# Swaps in an antibody Fv against an Orc1-like AAA ATPase domain-containing protein

The target was an Orc1-like AAA ATPase domain-containing protein from Actinomycetes.

Target sequence: MGKSRLVQEFCDRSGVPYVVFQATRGRNAVAERADFAAALAQSPLSGADLVAGLQAADWNQALRSLAVAVPDDAPSTAVIDEVPWLVEQDGEFEGALQTVWDRHLSAKPVLLLLVGSDMSVMEALGPMAVRSSAGPRR

Starting Fv, numbered sequentially along each chain: VH: QVQLQQSGAELMKPGASVKISCKSTGYTYSGDAMEWIKQRPGHGLEWIGEIDTRNGDTNYNEKFKGKATFTADTSSNTAYMQLSSLTFEDSAVYYCARGVEIWDSWILVYWGQGTSVTVSS VL: DIVMTQSPSSLSASLGGRVTITCKASQDVGNYIGWYQHRPGKGPRLLIHYATNRMPGIPSRFSGGGSGRDYSFNISNLEPEDIATYYCLQSSSGFTFGGGTKLEIK

Backbone model:
């Protein structure tokens, strides 16, 4: 897809660490999450090693691993390519992404690119914020 | 890398108060809570409590309520623990630690070097 | 509150040998167990998180295992630098350390 080339060029020119995950048509959700975890572990994101080897039971956990990998105080980019295939494979993907964005990612200096038939951009700028799921006892 | 630098050793008399600082530098982890841990000589590690360094919310181990008080200064990235009404039982090394949330739990990844508090008459 | 029972409280072992340390939780902690090394004069060091996942730079001779309430930590091929006290920490609900295991190498 022409968008994948443009996204790769943008990431290369940005000068910030980035991760790219590309979904595979027809792949089951467990295998897709394993591929996502591998992309995180191989990425230059500062927290990637903290989540290496973890096996997520659902997309909420997988995307929270991305949130761990993303640094709190330096810019980074995450790309999820072929999002429509993920939505086809797991009907909970969109809800999980919205939840993890709202509770874990939106307070970090991260640019999230969602690519499919169109490209969507979610960007959070600023200092580290309180995690939305954290309570006094966490 | 996140680094936690604690204030230096303190020699105190019974009944006094002491304030220990913990300054964060470097890349920050995803959490904003600072944890405080006590280690008495010959004893293990004991969680004292935590402070949310962005809004000041605290959570104390019941054992330490009235003994420890946490504050934070977000402008300097510094958290504080004050120990009041010191007794010989408060002689210990005190650590600050910061965690990373992995799914539903905090993992204490970054630790300060420790602050020795000695209470003697 | 979750109680962590760590065994043994102390160990003595030979260089090149192997030791096993266990922690039992009073309830299921869902693999939210970390293992820490504490050398005299230094802050604790996280070795293993989520029961089995080694931190970056930690040699493979350190390993963790278990599930539910029962967890283990192993050091193989013991080296002099391994002289330390080791702790488990549950973080499923609040924080509770095990009582610690002091390791000596003879």
């Amino acid at each position: 897809m022409g968008k994948s080339r443009l996204v790769q060029e943008f990431c290369d020119r940005s000068g910030v660490p980035y991760v790219v995950f590309q979904a595979t048509r027809g792949r089951n959700a467990v295998a897709e999450r394993a591929d996502f975890a591998a992309a995180l572990a191989q990425s230059p994101l500062s927290g990637a090693d903290l989540v290496a080897g973890l096996q997520a039971a659902d997309w909420n956990q997988a995307l929270r691993s991305l949130a761990v990998a993303v640094p709190d105080d330096a810019p980074s980019t995450a790309v999820i390519d072929e999002v429509p295939w993920l939505v086809e494979q797991d009907g909970e993907f969109e809800g999980a992404l919205q939840t993890v964005w709202d509770r874990h990612l939106s307070a970090k200096p991260v640019l999230l690119l969602l690519v499919g038939s169109d490209m969507s951009v979610m960007e959070a700028l600023g200092p580290m914020a309180v995690r939305s799921s954290a309570g006094p006892r966490r | 890398q996140v680094q936690l630098q604690q204030s230096g050793a303190e020699l105190m008399k019974p009944g006094a108060s002491v304030k220990i600082s913990c300054k964060s530098t470097g890349y920050t982890y995803s959490g904003d809570a600072m944890e405080w841990i006590k280690q008495r000589p010959g004893h293990g590690l004991e969680w004292i409590g935590e402070i949310d360094t962005r809004n000041g919310d605290t959570n104390y181990n019941e054992k330490f309520k009235g003994k420890a008080t946490f504050t934070a200064d977000t402008s300097s990235n510094t958290a504080y623990m004050q120990l009041s009404s010191l007794t010989f039982e408060d002689s210990a090394v005190y650590y600050c630690a910061r965690g990373v949330e992995i799914w539903d739990s905090w993992i204490l990844v970054y630790w300060g070097q420790g602050t020795s508090v000695t209470v003697s008459s | 509150d979750i109680v962590m029972t760590q065994s043994p409280s102390s160990l003595s072992a030979s260089l090149g040998g192997r030791v096993t340390i266990t922690c039992k939780a009073s309830q299921d902690v869902g693999n939210y167990i970390g293992w820490y090394q504490h050398r005299p004069g230094k802050g604790p060091r996280l070795l293993i998180h989520y029961a089995t996942n080694r931190m970056p730079g930690i040699p493979s001779r350190f390993s963790g295992g278990g599930s539910g309430r029962d967890y283990s930590f192993n050091i193989s091929n013991l080296e002099p630098e391994d002289i330390a006290t080791y702790y488990c920490l549950q973080s499923s609900s609040g924080f509770t350390f095990g009582g610690g295991t002091k390791l000596e190498i003879k």

All structures and binding outcomes here were computed predictions, not measurements.

## VH I102P, VH W106F and VL N53H

Under these swaps, predicted binding was far worse, and the starting Fv remained the working design. VH I102 had rested against target V68, VL N53 had hydrogen-bonded to the backbone of target L50 and A52, and VH W106 had only grazed the target. The mutant could not be placed reliably. Proline may have distorted CDR-H3, but its effect was not isolated.

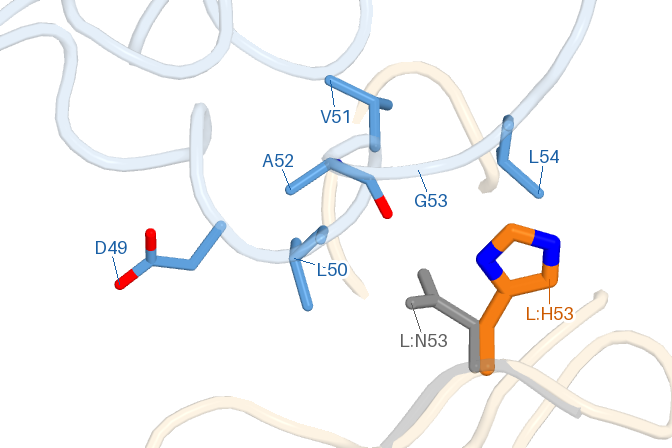
VL N53H overlaid on the earlier pose, with the old side chain gray, the new one orange and target D49 to L54 blue. Here and below, any dashes link polar atoms that lie close in one sampled model; the description keeps to bonds found in a majority of the models.

## VH V100I, VL N53T and VL S92R

This mutant roughly matched the working design in predicted binding and was not kept. The Fv shifted, and VH I100 touched only target L50, whereas valine had also reached V68. VL T53 lay against target L54 without asparagine's hydrogen bonds, and VL R92, like serine, had no stable partner. VL H49 lost its bond to the target L50 backbone and VL Y50 left target L54, suggesting that these contacts were replaceable.

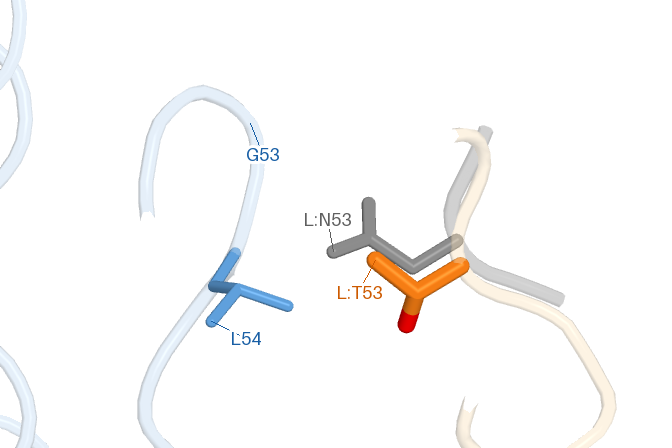
VL N53T beside target G53 and L54, with the old binder overlaid on the new pose.

## VH A33T, VL N53T and VL M55R

These swaps seemed to enhance modelled affinity, and all three entered the working design. VL M55 had simply packed against target L50. Arginine kept that contact and added hydrogen bonds to the backbone of target D49 and L50, as suits a long side chain tipped with donors.

The pose shifted here too, with the same contact changes at VL positions 49, 50 and 53 as in the previous mutant. That made arginine the likeliest contributor, although VH T33, with no lasting target contact, could have helped indirectly.

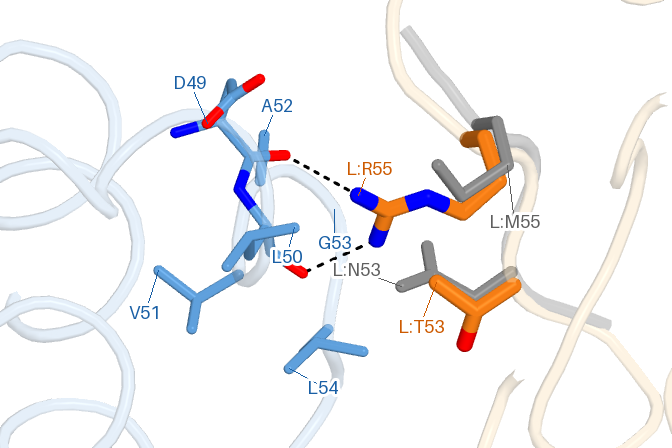
VL N53T and M55R near target D49 to L54, with the old binder overlaid on the new pose.

## VH S30A, I102L and D104L

Grafting these onto the working design greatly loosened its predicted grip, so they were dropped. VH D104 had formed a salt bridge with target R64, VH I102 had packed against target L50 and V68, and VH S30 had made only glancing contacts. No dependable pose emerged. Leucine cannot pair with arginine's charge, making the missing acid a plausible cause.

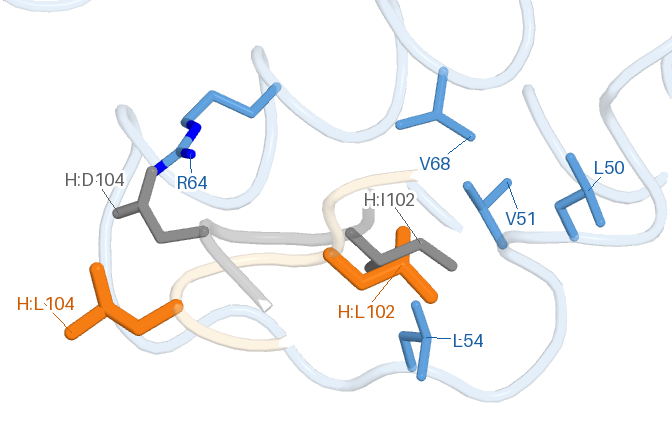
VH I102L and D104L with target L50, R64 and V68.

## VH R54M and D104R

With this pair, computed binding was much worse, and neither was kept. Both original residues had made salt bridges, VH R54 to target D72 and VH D104 to target R64. The mutant's placement was uncertain, but methionine removed one charge, and the new arginine probably repelled target R64.

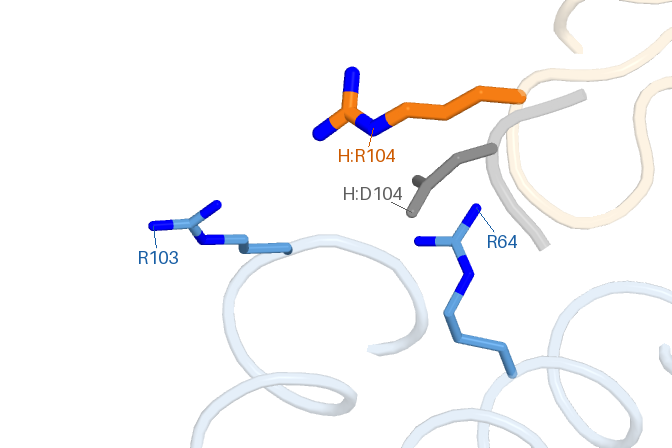
VH D104R with target R64 and R103.

## VH T28G, D104L and V109T

This mutant was predicted to underperform the working design badly and was discarded. VH T28 had brushed target S46 and P71, while VH V109 had leaned on target L50. Again there was no trustworthy pose to inspect. Losing the bridge to target R64 was the recurring suspect, though a floppier CDR-H1 or a polar threonine beside leucine could also have hurt.

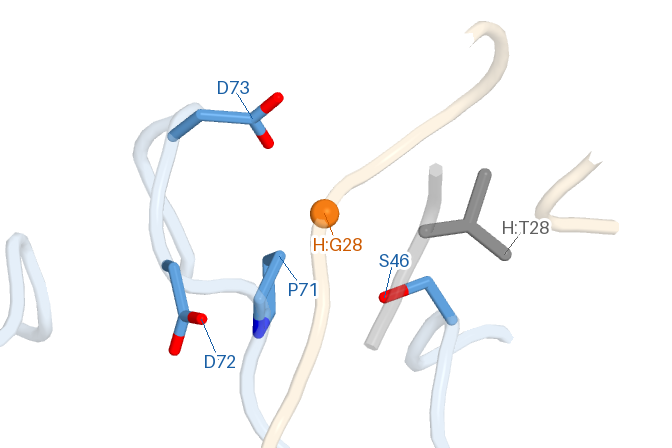
VH T28G near target S46, P71, D72 and D73.

## VH Y27N and VL H49L

These swaps seemed to leave predicted affinity about intact and were not adopted. Both positions only skimmed the target before and after, which may explain the tolerance. Meanwhile, VL R55 exchanged its packing and backbone hydrogen bond at target L50 for a salt bridge with target D49.

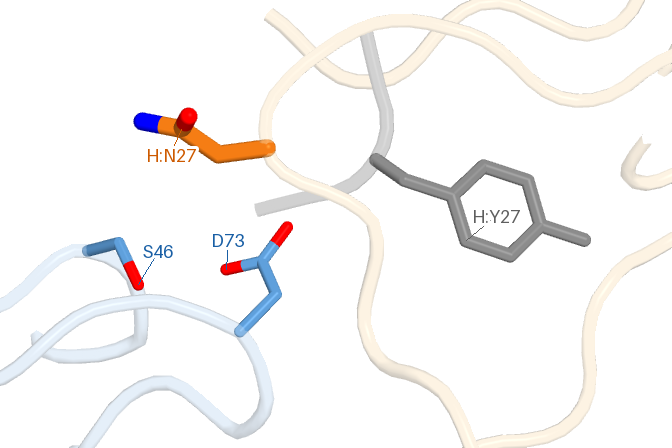
VH Y27N near target S46 and D73.

## VL Y50T, R55S and P56R

Putting these into the working design loosened its modelled grip, and they were left out. VL S55 lost arginine's hold on target D49 and L50, presumably being too short to reach. VL R56 kept proline's contact with target A52 and also touched D49, but formed no salt bridge. VL position 50 had no consistent partner either way. An arginine next door apparently could not stand in for VL R55.

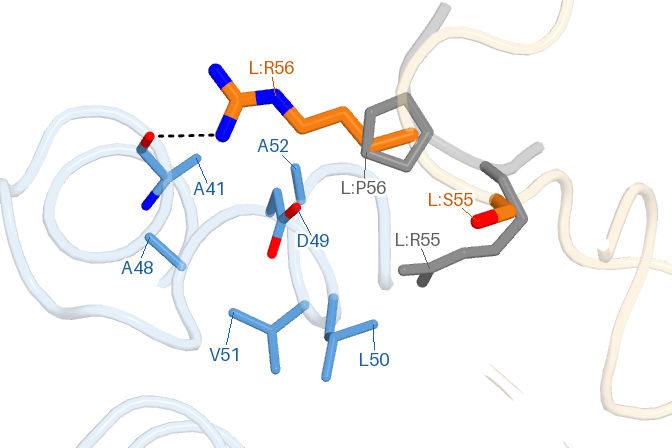
VL P56R and R55S near target D49, L50 and A52.

## VH V100I and VL I33F

Under these swaps, predicted binding was far better, and both joined the working design. VH V100 had been barely reaching target L50, and isoleucine, one carbon larger, packed against it. In CDR-H1, VH Y27 gained contacts with target P71 and A74, and VH T28 formed a main-chain hydrogen bond with the target D72 backbone. VL R55 let go of target L50.

Neither residue at VL position 33 contacted the target steadily, so any effect there was probably indirect. VH V100I had also appeared in an earlier, neutral mutant, so the gain could not be assigned to it alone.

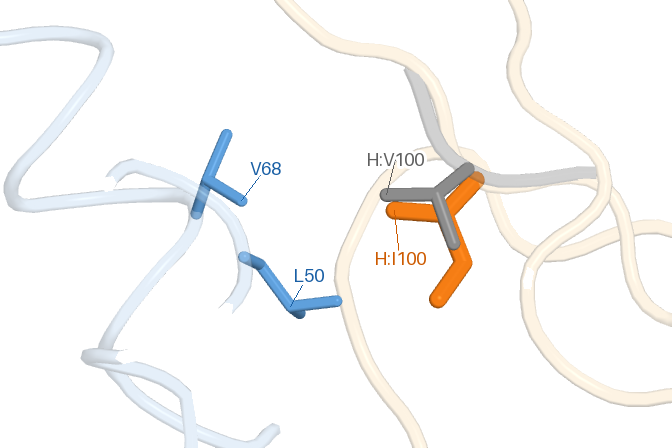
VH V100I with target L50 and V68.

## VH S30I, VH R54K and VL H49S

This mutant fell short of the working design in predicted binding and was set aside. VH I30 replaced serine's hydrogen bond to target K108 with packing against target A67, V68 and K108. VH K54 preserved the salt bridge to target D72, but the small VL S49 lost histidine's contact with target L54. VH Y29 also left target V70, and VH I100 left target L50. The new packing apparently did not repay those losses.

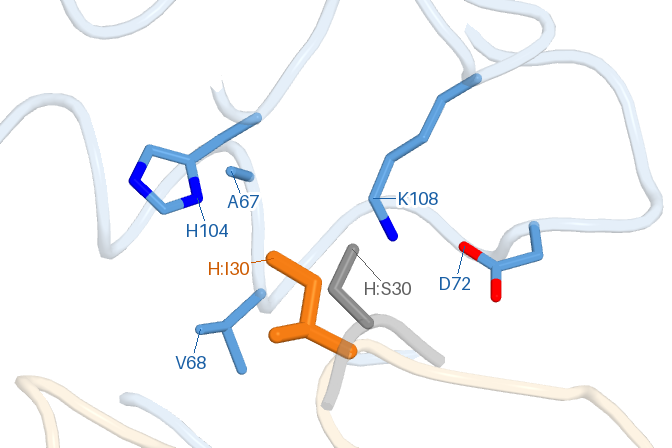
VH S30I near target A67, V68 and K108.

## VH Y29F, VH D104E and VL R55N

These swaps seemed to diminish computed affinity sharply and were rejected. VH F29 kept tyrosine's packing but, lacking the hydroxyl, lost the hydrogen bonds to the side chain and backbone of target S46. VL N55 lost arginine's salt bridge and backbone hydrogen bond to target D49. VH E104 still paired with target R64, so the missing polar contacts were the likelier cause, though glutamate's extra length was not tested alone.

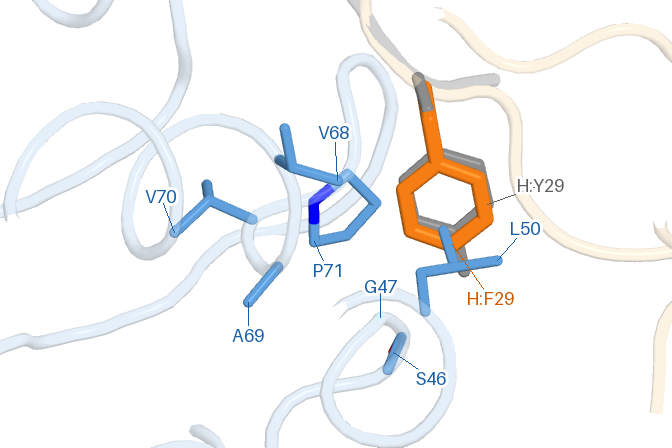
VH Y29F among target S46, G47, L50, V70 and P71.

## VL T52S and F95Y

Adding these to the working design left its predicted grip essentially unchanged, and they were not carried forward. Neither position engaged the target consistently before or after, which fitted the lack of effect from two conservative swaps.

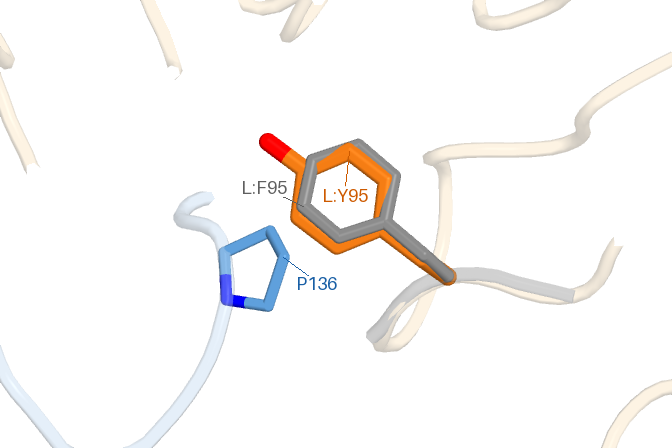
VL F95Y and target P136, with the old binder overlaid on the new pose.

## VH W103P and VL T53D

Under this pair, modelled binding was far worse, and the working design stood. VH W103 had covered target L54, Q55, A56 and Q61 while hydrogen-bonding to target S65 and the Q61 backbone. Proline still packed locally but had no donor to offer. VH D104 lost its salt bridge and VH I102 left target V68, suggesting a disturbed CDR-H3.

VL D53 only grazed target G53, where threonine had packed against both G53 and L54. VL H49 also lost target L54.

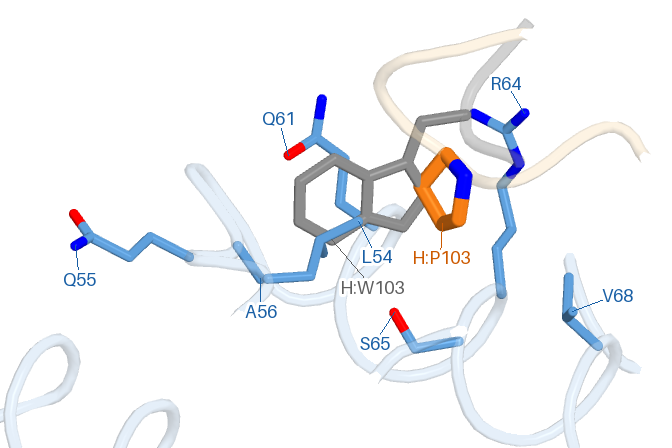
VH W103P with target L54, Q61, R64 and S65.

## VH R54E and W103L

This mutant was predicted to trail the working design by a wide margin and was dropped. VH E54 lost the salt bridge to target D72, as expected for two acids. VH L103 retained only packing against target Q61, with no hydrogen bonds. Hydrophobicity alone seemed a poor substitute for tryptophan's broad ring and NH group, although the charge reversal could have shared the blame.

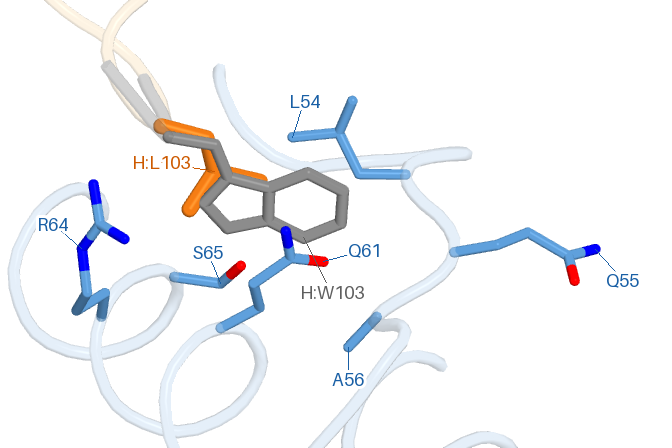
VH W103L with target L54, Q55, A56, Q61 and S65.

## VL T53N, R55F and S92R

These swaps appeared to cut predicted affinity severely and were not kept. VL F55 packed against target L50 but could not reproduce arginine's salt bridge or hydrogen bond to target D49. VL N53 touched target L54 but no longer G53, and VL R92 again found no partner. Further away, VH Y27 left target A74, and VH T28 lost its packing against target D72 and its backbone hydrogen bond to D73. The disruption thus seemed to spread from VL to VH.

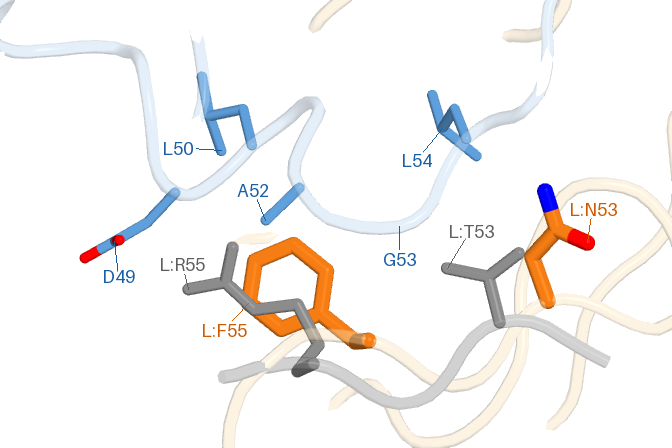
VL T53N and R55F near target D49, L50, G53 and L54.

## The best design and what the predictions favored

The best design carried VH A33T and V100I with VL I33F, N53T and M55R. It was predicted to bind far better than the starting Fv, with a confidently modelled interface.

Its sequence: VH: QVQLQQSGAELMKPGASVKISCKSTGYTYSGDTMEWIKQRPGHGLEWIGEIDTRNGDTNYNEKFKGKATFTADTSSNTAYMQLSSLTFEDSAVYYCARGIEIWDSWILVYWGQGTSVTVSS VL: DIVMTQSPSSLSASLGGRVTITCKASQDVGNYFGWYQHRPGKGPRLLIHYATTRRPGIPSRFSGGGSGRDYSFNISNLEPEDIATYYCLQSSSGFTFGGGTKLEIK

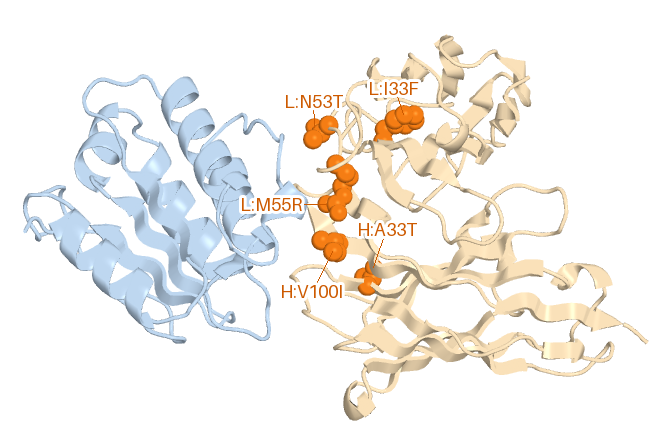
The whole final complex, with the target pale blue, the binder pale orange and side chains that differ from the start as orange spheres.

The predictions favored hydrophobic packing around target L50, L54 and V68, bordered by specific polar contacts. Aliphatic side chains at VH I100, I102 and V109 gathered around target L50, while VL H49, Y50 and T53 covered target L54. Two aromatics both packed and hydrogen-bonded: VH Y29 at target S46, and VH W103 at target Q61 and S65. Small hydroxyl residues, VH T28 and S30, bonded to target D73 and K108 respectively.

Three charge pairs completed the favored interface: VL R55 with target D49, a basic residue at VH position 54 with target D72, and VH D104 with target R64.

Because every mutant combined swaps, these preferences were inferences. The predictions argued against removing or reversing those charges, replacing VH W103 with proline or leucine, and stripping the hydroxyl from VH Y29.